A minibinder for an AsnC/Lrp ligand binding domain

A tyrosine sits among the strands of this binding site, offering both an aromatic ring to pack against and a hydroxyl to hydrogen bond with. It belongs to the target, a transcription regulator AsnC/Lrp ligand binding domain-containing protein from Chloroflexota.

The target sequence, possibly one domain of the protein: MGTRVYILIETTVGKTTEVAQALESLKMITSVDTVTGPYNIIGIAEAESLASIGDLISEGMHRIPGIEKTITCLSVSN

The starting design, an 87-residue minibinder: SELTLHAKINLKGKTIEGVSEPHDSEDPGREFFLVEVELDDKIYLFIFEYDEKTGEIKKWAFEADANGHHFEQVSEDDYDVEAEIEN

Here is the predicted structure of the unmutated complex.
């Protein structure tokens, strides 16, 4: 019950591990995986509402050096 | 935005049709779409990047376990995707 989003993150070269560790400390983040491809990290955030996820992640992610681009995708279970 | 992505995905011998509206991004002039598929106790994310100026669609796939953990990129040899954008 609740809202899940996937967060796709492109990091600065050489910063992926540091960014992943910092993301794991944010509230509502339930998973952080390092991947290959056009993005370096896929994170999952879960909370009771999308607004809660957006507010907390946006504030917390602003403080993480090494993030180049983020894309937030709402999970729609079918 | 009025854009909608329609995808026809062939994965593990199955044909899956997905529809996605754009997702929030920090990249002006590009739209991002996601089709989420559950198959064989795994979750697949098909990600599409659409360049509004050129009409180019780039695509990638990731798979994870049923809980959405342990994502890995899926090889392009393991699926086929046809995607188009509608207004």
């Amino acid at each position: 019950m609740g809202t899940r989003v996937y967060i796709l993150i492109e990091t600065t070269v050489g910063k992926t591990t540091e960014v992943a560790q910092a993301l794991e400390s944010l509230k509502m983040i339930t998973s952080v995986d390092t991947v290959t491809g056009p993005y370096n990290i896929i994170g999952i955030a879960e909370a009771e509402s999308l607004a809660s996820i957006g507010d907390l992640i946006s504030e917390g992610m602003h403080r993480i050096p090494g993030i180049e681009k983020t894309i937030t995708c709402l999970s729609v279970s079918n | 935005s009025e854009l909608t992505l329609h995808a026809k995905i062939n994965l593990k011998g199955k044909t899956i049709e997905g529809v996605s509206e754009p997702h929030d991004s920090e990249d002006p002039g590009r739209e991002f779409f996601l089709v989420e598929v559950e198959l064989d106790d795994k979750i697949y994310l098909f990600i599409f990047e659409y360049d509004e100026k050129t009409g180019e669609i780039k695509k990638w796939a990731f798979e994870a376990d049923a809980n959405g953990h342990h994502f890995e990129q899926v090889s392009e040899d393991d699926y086929d995707v046809e995607a188009e954008i509608e207004n």

Every structure and every effect on binding here is computed from a model of the interface, and none is measured.

At the start, the binder's E36, L45 and F71 all meet that tyrosine, target Y6. Binder F32 and L34 rest on target I71 and C73, and binder D27 forms a salt bridge with target K69. Each trial edits the parent, meaning the best binder so far.

Trial 1 makes E36K and L45D, on the binder's third and fourth strands. With these in place, the binder is predicted to fall far short of the parent. E36 had hydrogen bonded to target Y6, S75 and the V76 backbone, while L45 lay against Y6. The variant cannot be placed reliably, and either the reversed charge or the lost hydrophobic side chain could be responsible.

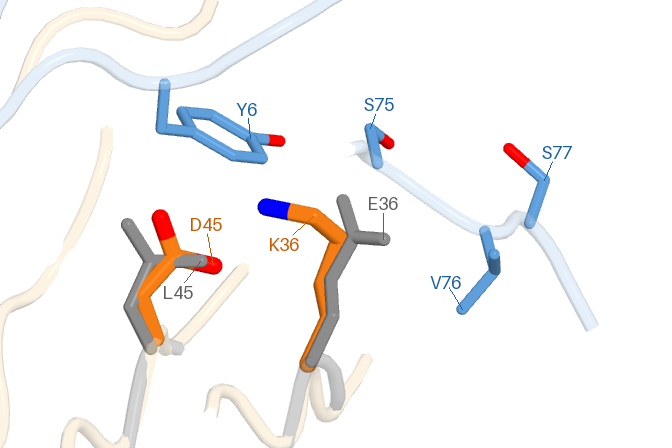
E36K and L45D laid onto the parent's pose, with old side chains gray, new ones orange, and target Y6, S75, V76 and S77 blue. Dashes in these pictures mark polar contacts in a single prediction; a bond that most other predictions lack is treated as absent in the text.

Trial 2 makes the loop edit H70Y. The variant is expected to bind less strongly than the parent. Both residues make a backbone hydrogen bond to target D33, so the contacts do not explain the loss.

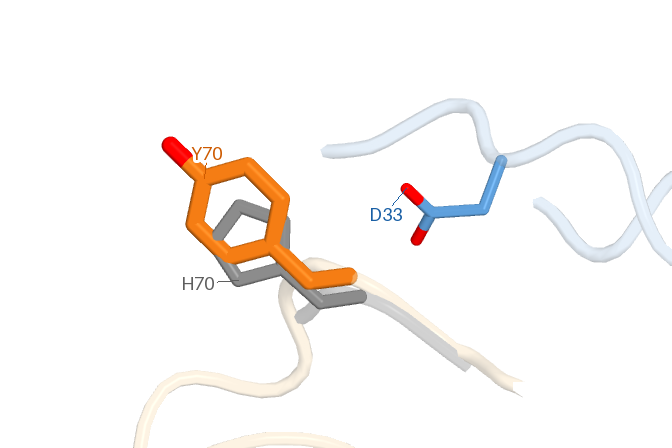
H70Y beside target D33.

Trial 3 combines E36R with F62M on the fifth strand. For predicted binding, the pair is very detrimental. No dependable pose emerges. Arginine may be unable to accept the hydrogen bonds that glutamate did, while methionine replaces a ring that covered target V35 and I42.

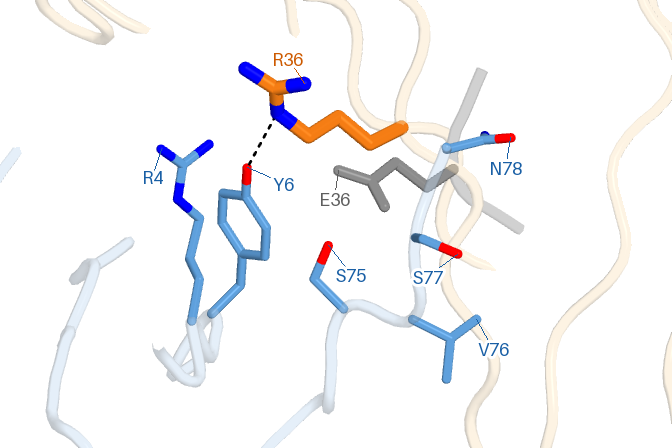
E36R with target R4, Y6, S75 and V76.

Trial 4 makes the loop edit F71K. Its computed affinity is lower than the parent's. Phenylalanine touched target Y6, D33, I42 and I44. Lysine adds a salt bridge to target D33 and a hydrogen bond to S31, but gives up Y6 and I44, and binder E36 loses its bond to the target V76 backbone. The new polar contacts apparently cannot repay the loss of aromatic packing.

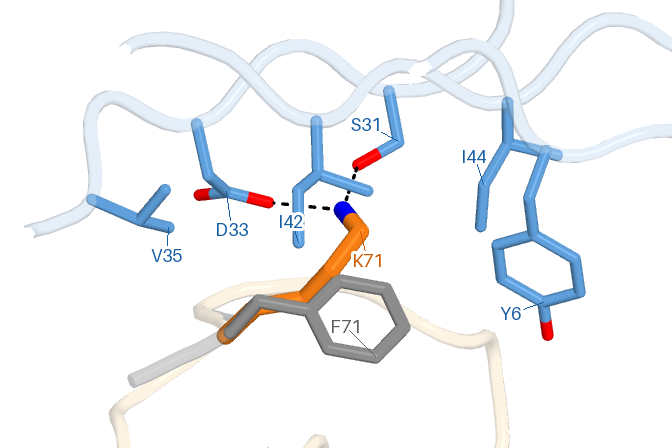
F71K among target Y6, S31, D33, I42 and I44.

Trial 5 pairs L45K with the loop edit E72K. Carrying both, the binder is predicted to underperform the parent by a wide margin. Its position on the target becomes uncertain. E72 only grazed target V35, so suspicion falls more on putting a charge where leucine met target Y6, though the edits are not separated.

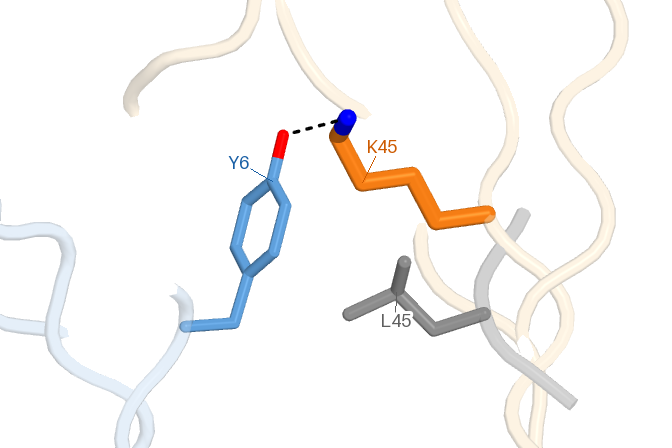
L45K next to target Y6.

Trial 6 makes L45M alone. Modelled against the target, the variant binds more weakly than the parent. Methionine still contacts target Y6, so being hydrophobic seems insufficient here. Leucine's branched, less flexible side chain may fit the ring better.

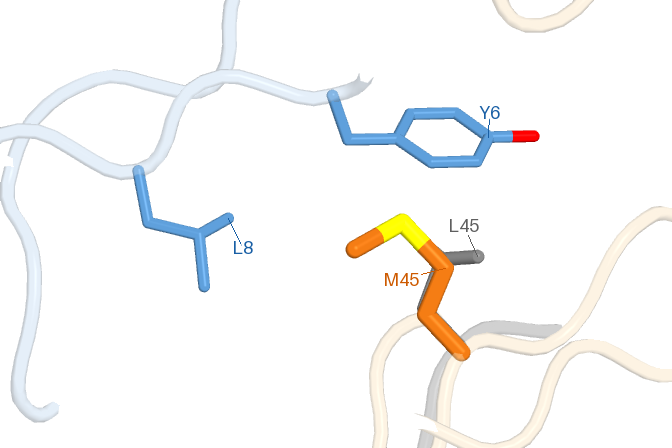
L45M with target Y6 and L8.

Trial 7 joins the loop edit E26L to L45Q. The effect on predicted binding is strongly negative. E26 had only brushed target K69 and T70, while glutamine puts a polar amide in place of the leucine against target Y6. That is a plausible cost, but there is no trustworthy pose to check it against.

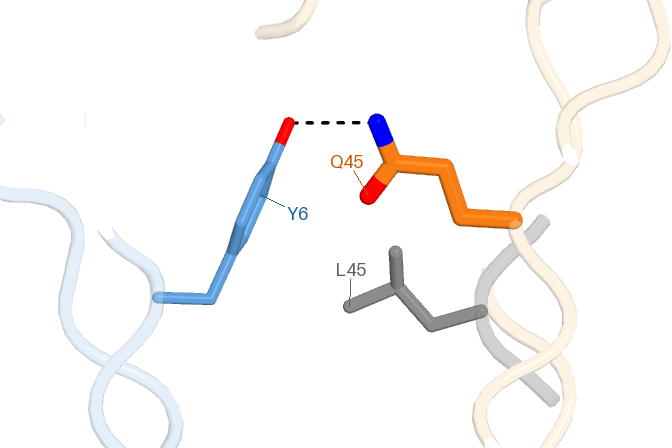
L45Q beside target Y6.

Trial 8 makes D24N, in a loop, and E36A. Predicted affinity is far below the parent's. The model finds no convincing arrangement. D24 scarcely reached target I71 and T72, whereas alanine removes the carboxylate that bonded to target Y6, S75 and V76. Losing those bonds may be costly even without a charge reversal, although D24N could contribute.

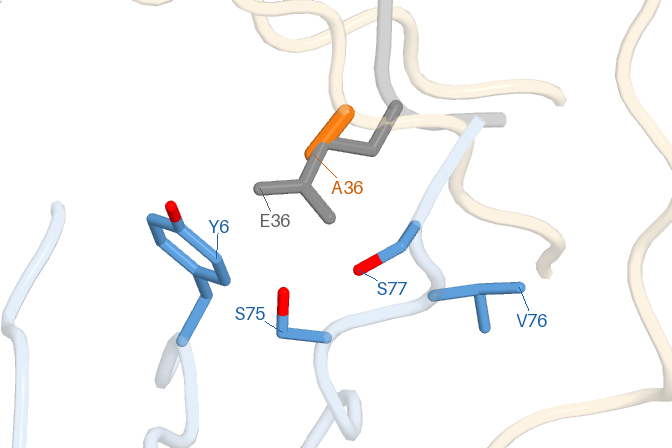
E36A with target Y6, S75, V76 and S77.

Trial 9 changes two loops with E26D and H70I. With this pair, the binder is expected to do far worse than the parent. Aspartate shortens an acid at the fringe of target K69 and T70, and isoleucine brings a branched side chain to where the backbone bonded to target D33. With the binding geometry unresolved, the cause stays open.

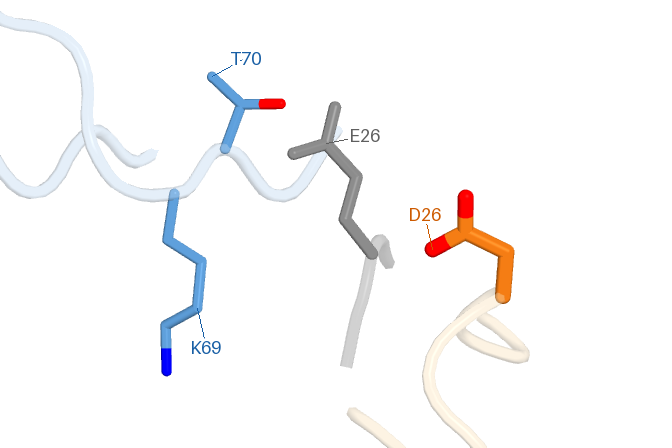
E26D laid onto the parent's pose, near target K69 and T70.

Trial 10 edits the same positions, with E26N and H70G. The variant is predicted to bind more strongly than the parent. Where glutamate hardly engaged, N26 hydrogen bonds to the backbone of target E68 and T70, rests against K69, and pairs its own backbone with that of T70. G70 keeps the bond to target D33, perhaps with less strain, since glycine allows more backbone conformations.

Elsewhere, binder I47 and F62 pick up target Y39, while binder F71 leaves target I44. Neither edit can take the credit alone, and both go into the new parent.

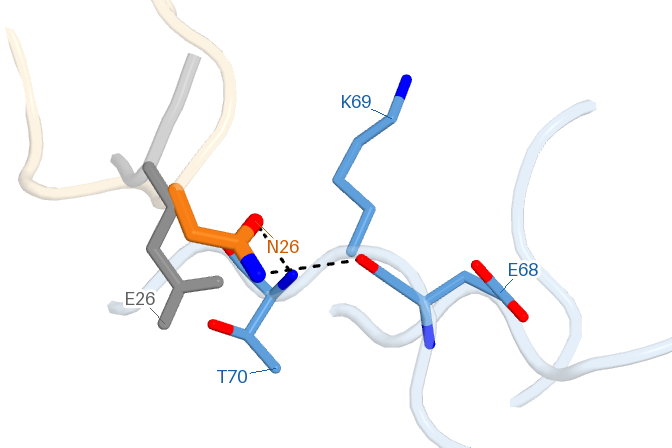
E26N alongside target E68, K69 and T70.

Trial 11 makes the loop edits H23L and G68Q. For modelled binding, they are highly detrimental. L23 touches target C73 as histidine did, and Q68 turns a glancing contact into hydrogen bonds with target R4 and Y6. However, binder N67 loses its backbone bond to target R4, and binder I47 and F62 lose target Y39. Making room for glutamine may shift the interface, though leucine could share the blame.

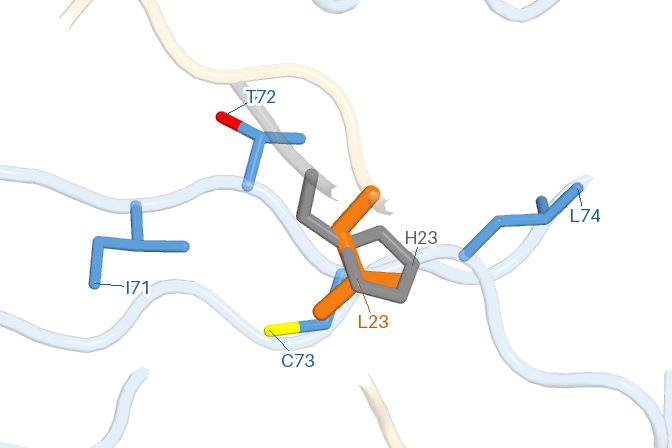
H23L near target I71, T72, C73 and L74.

Trial 12 makes F71Y and Q73S in one loop. Computed affinity is much lower than the parent's. No reliable complex is found. Tyrosine adds a hydroxyl to a ring that sat against target Y6, D33 and I42, and serine may be too short to keep glutamine's hydrogen bond to target T36.

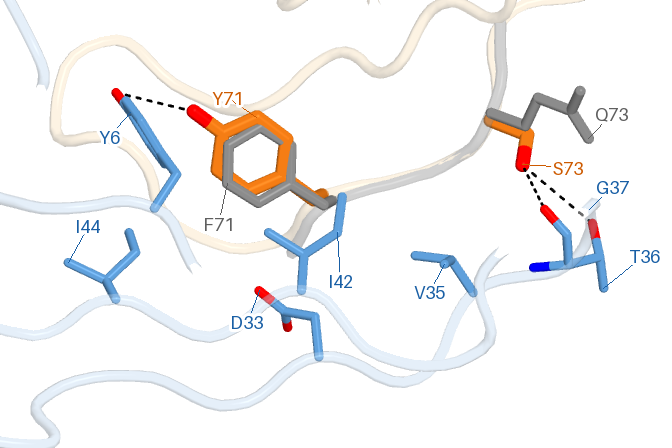
F71Y and Q73S with target Y6, D33, T36 and I42.

Trial 13 combines F32L, on the third strand, with the loop edit H69S. With both present, the binder is predicted to trail the parent. L32 keeps target I71 and adds L8 and Y39, while position 69 remains peripheral. Despite other gains, binder D24 and N26 lose their backbone pairing with target T72 and T70, which may matter more than the added packing.

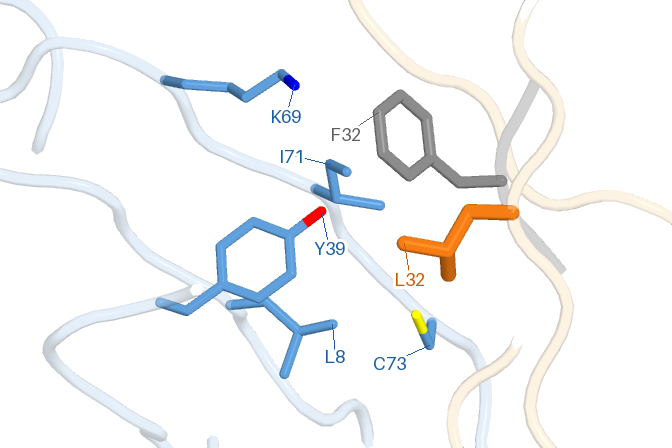
F32L among target L8, Y39 and I71.

Trial 14 makes S25E and L45R. The variant is modelled as binding far less strongly than the parent. It has no well-defined placement. Loop residue S25 lay against target I71 and L45 against target Y6, so both edits bring charge to largely nonpolar contacts, probably a poor match.

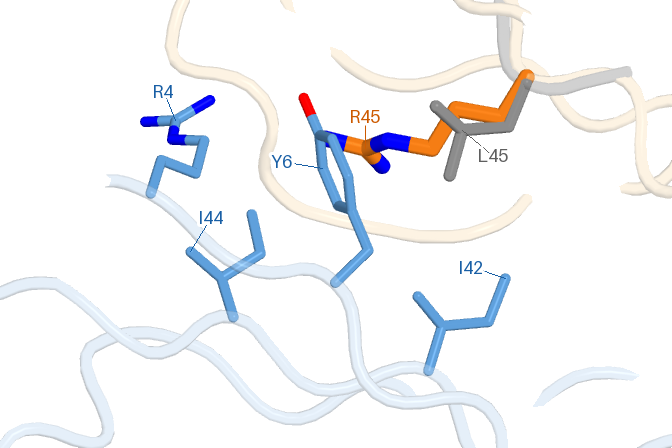
L45R laid onto the parent's pose, near target R4, Y6, I42 and I44.

Trial 15 pairs D24S with F71L. The combination is very harmful to predicted binding. D24 bonded to target T72 through its backbone, which serine could in principle also do, while leucine lacks the flat ring that met target Y6, D33 and I42. The ring is the likelier loss, but the pose is too uncertain to confirm it.

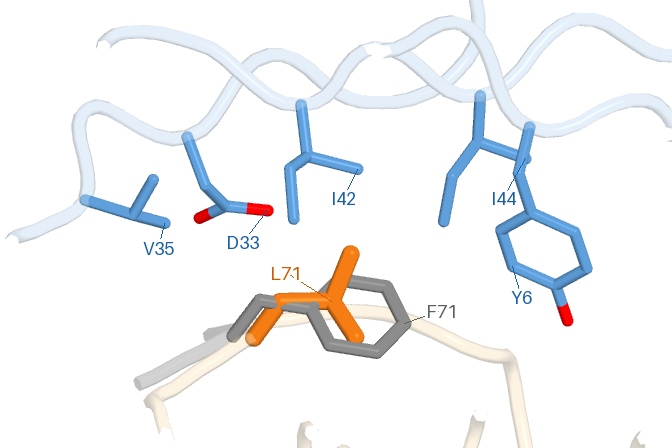
F71L with target Y6, D33, V35, I42 and I44.

Trial 16 makes F32Y and, on the fifth strand, W60H. Expected affinity is higher than the parent's. Y32 retains the packing on target I71 and adds a hydrogen bond to K69, and H60 sits on target P38 as tryptophan did. Binder E49 gains a hydrogen bond to target Y39, while binder Q73 loses its bond to target T36. Tyrosine plausibly suits a spot with both nonpolar and charged neighbors, but its effect is not isolated. Both edits are carried forward.

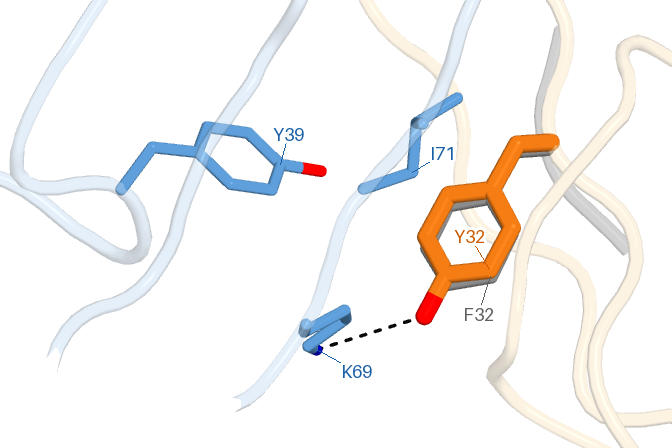
F32Y beside target Y39, K69 and I71.

Trial 17 makes the loop edits D24E and E76A. With these in place, the binder is predicted to roughly match the parent. E24 preserves the backbone bond to target T72, and position 76 has no consistent contact before or after. Binder F71 regains target I44 without evident benefit, and the parent stays unchanged.

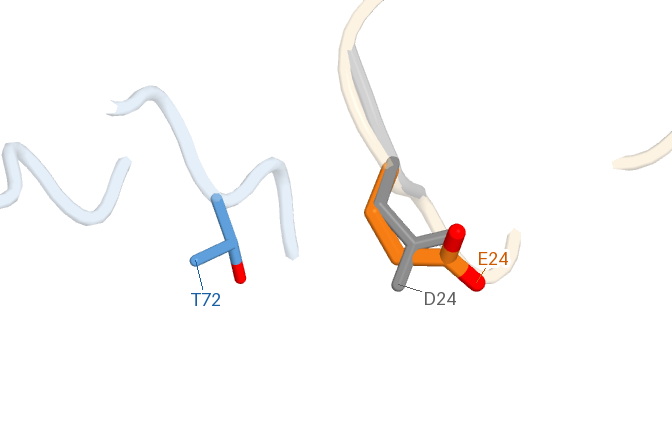
D24E next to target T72.

Trial 18 makes H23S. The variant is computed to bind more strongly than the parent. Serine keeps the contact with target C73, while binder L34 gains packing on target Y6 and binder E36 on target S75. The smaller side chain may let the third strand settle closer. The edit is kept.

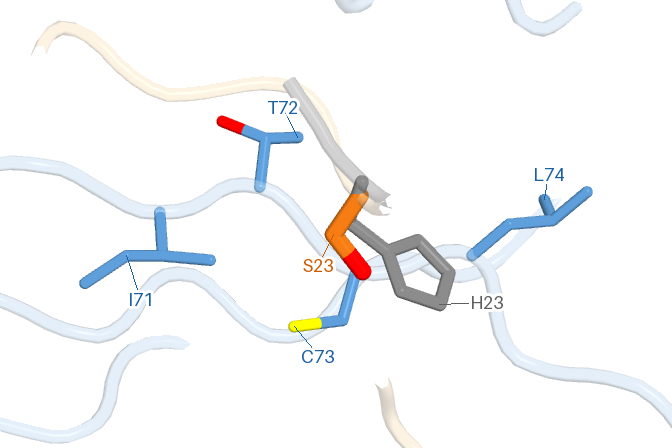
H23S near target I71, T72, C73 and L74.

The best design overall carries H23S, E26N, F32Y, W60H and H70G, and is predicted to bind far better than the starting design, with a confidently modelled interface.

Its sequence: SELTLHAKINLKGKTIEGVSEPSDSNDPGREYFLVEVELDDKIYLFIFEYDEKTGEIKKHAFEADANGHGFEQVSEDDYDVEAEIEN

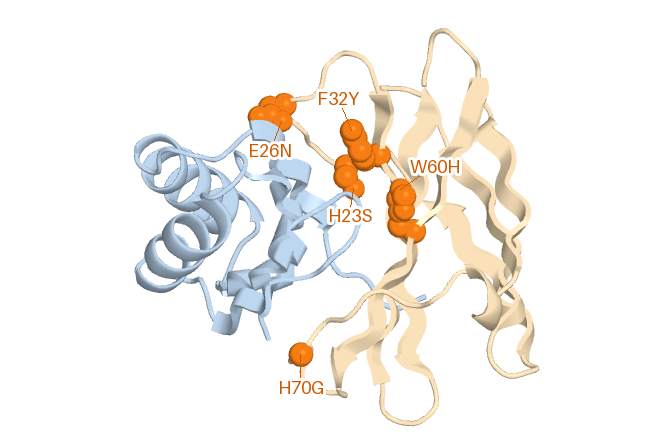
The final complex, with the target pale blue, the binder pale orange, and side chains that differ from the start as orange spheres.

The predictions favor a binder that surrounds target Y6 with three kinds of side chain. Glutamate at 36 hydrogen bonds to the tyrosine and to target S75 and V76, leucine at 45 lies against the ring, and phenylalanine at 71 spans it and target I42. Single edits support the choices at 45 and 71, while the case for 36 rests on paired edits. Hydrophobic residues at binder positions 34, 47 and 62 extend this patch over target C73, L8, Y39 and V35.

Around that center, the predictions favor backbone pairing from binder positions 24 and 26 to target T72 and T70, and a small serine at 23. Asparagine at 26 with glycine at 70, and tyrosine at 32 with histidine at 60, are each supported as a pair. They argue against removing the acid at 36, putting polar or charged groups at 45, replacing the phenylalanine at 71, or placing tyrosine at 70. New hydrogen bonds and salt bridges appear to be a poor trade when they cost the existing hydrophobic packing or backbone pairing.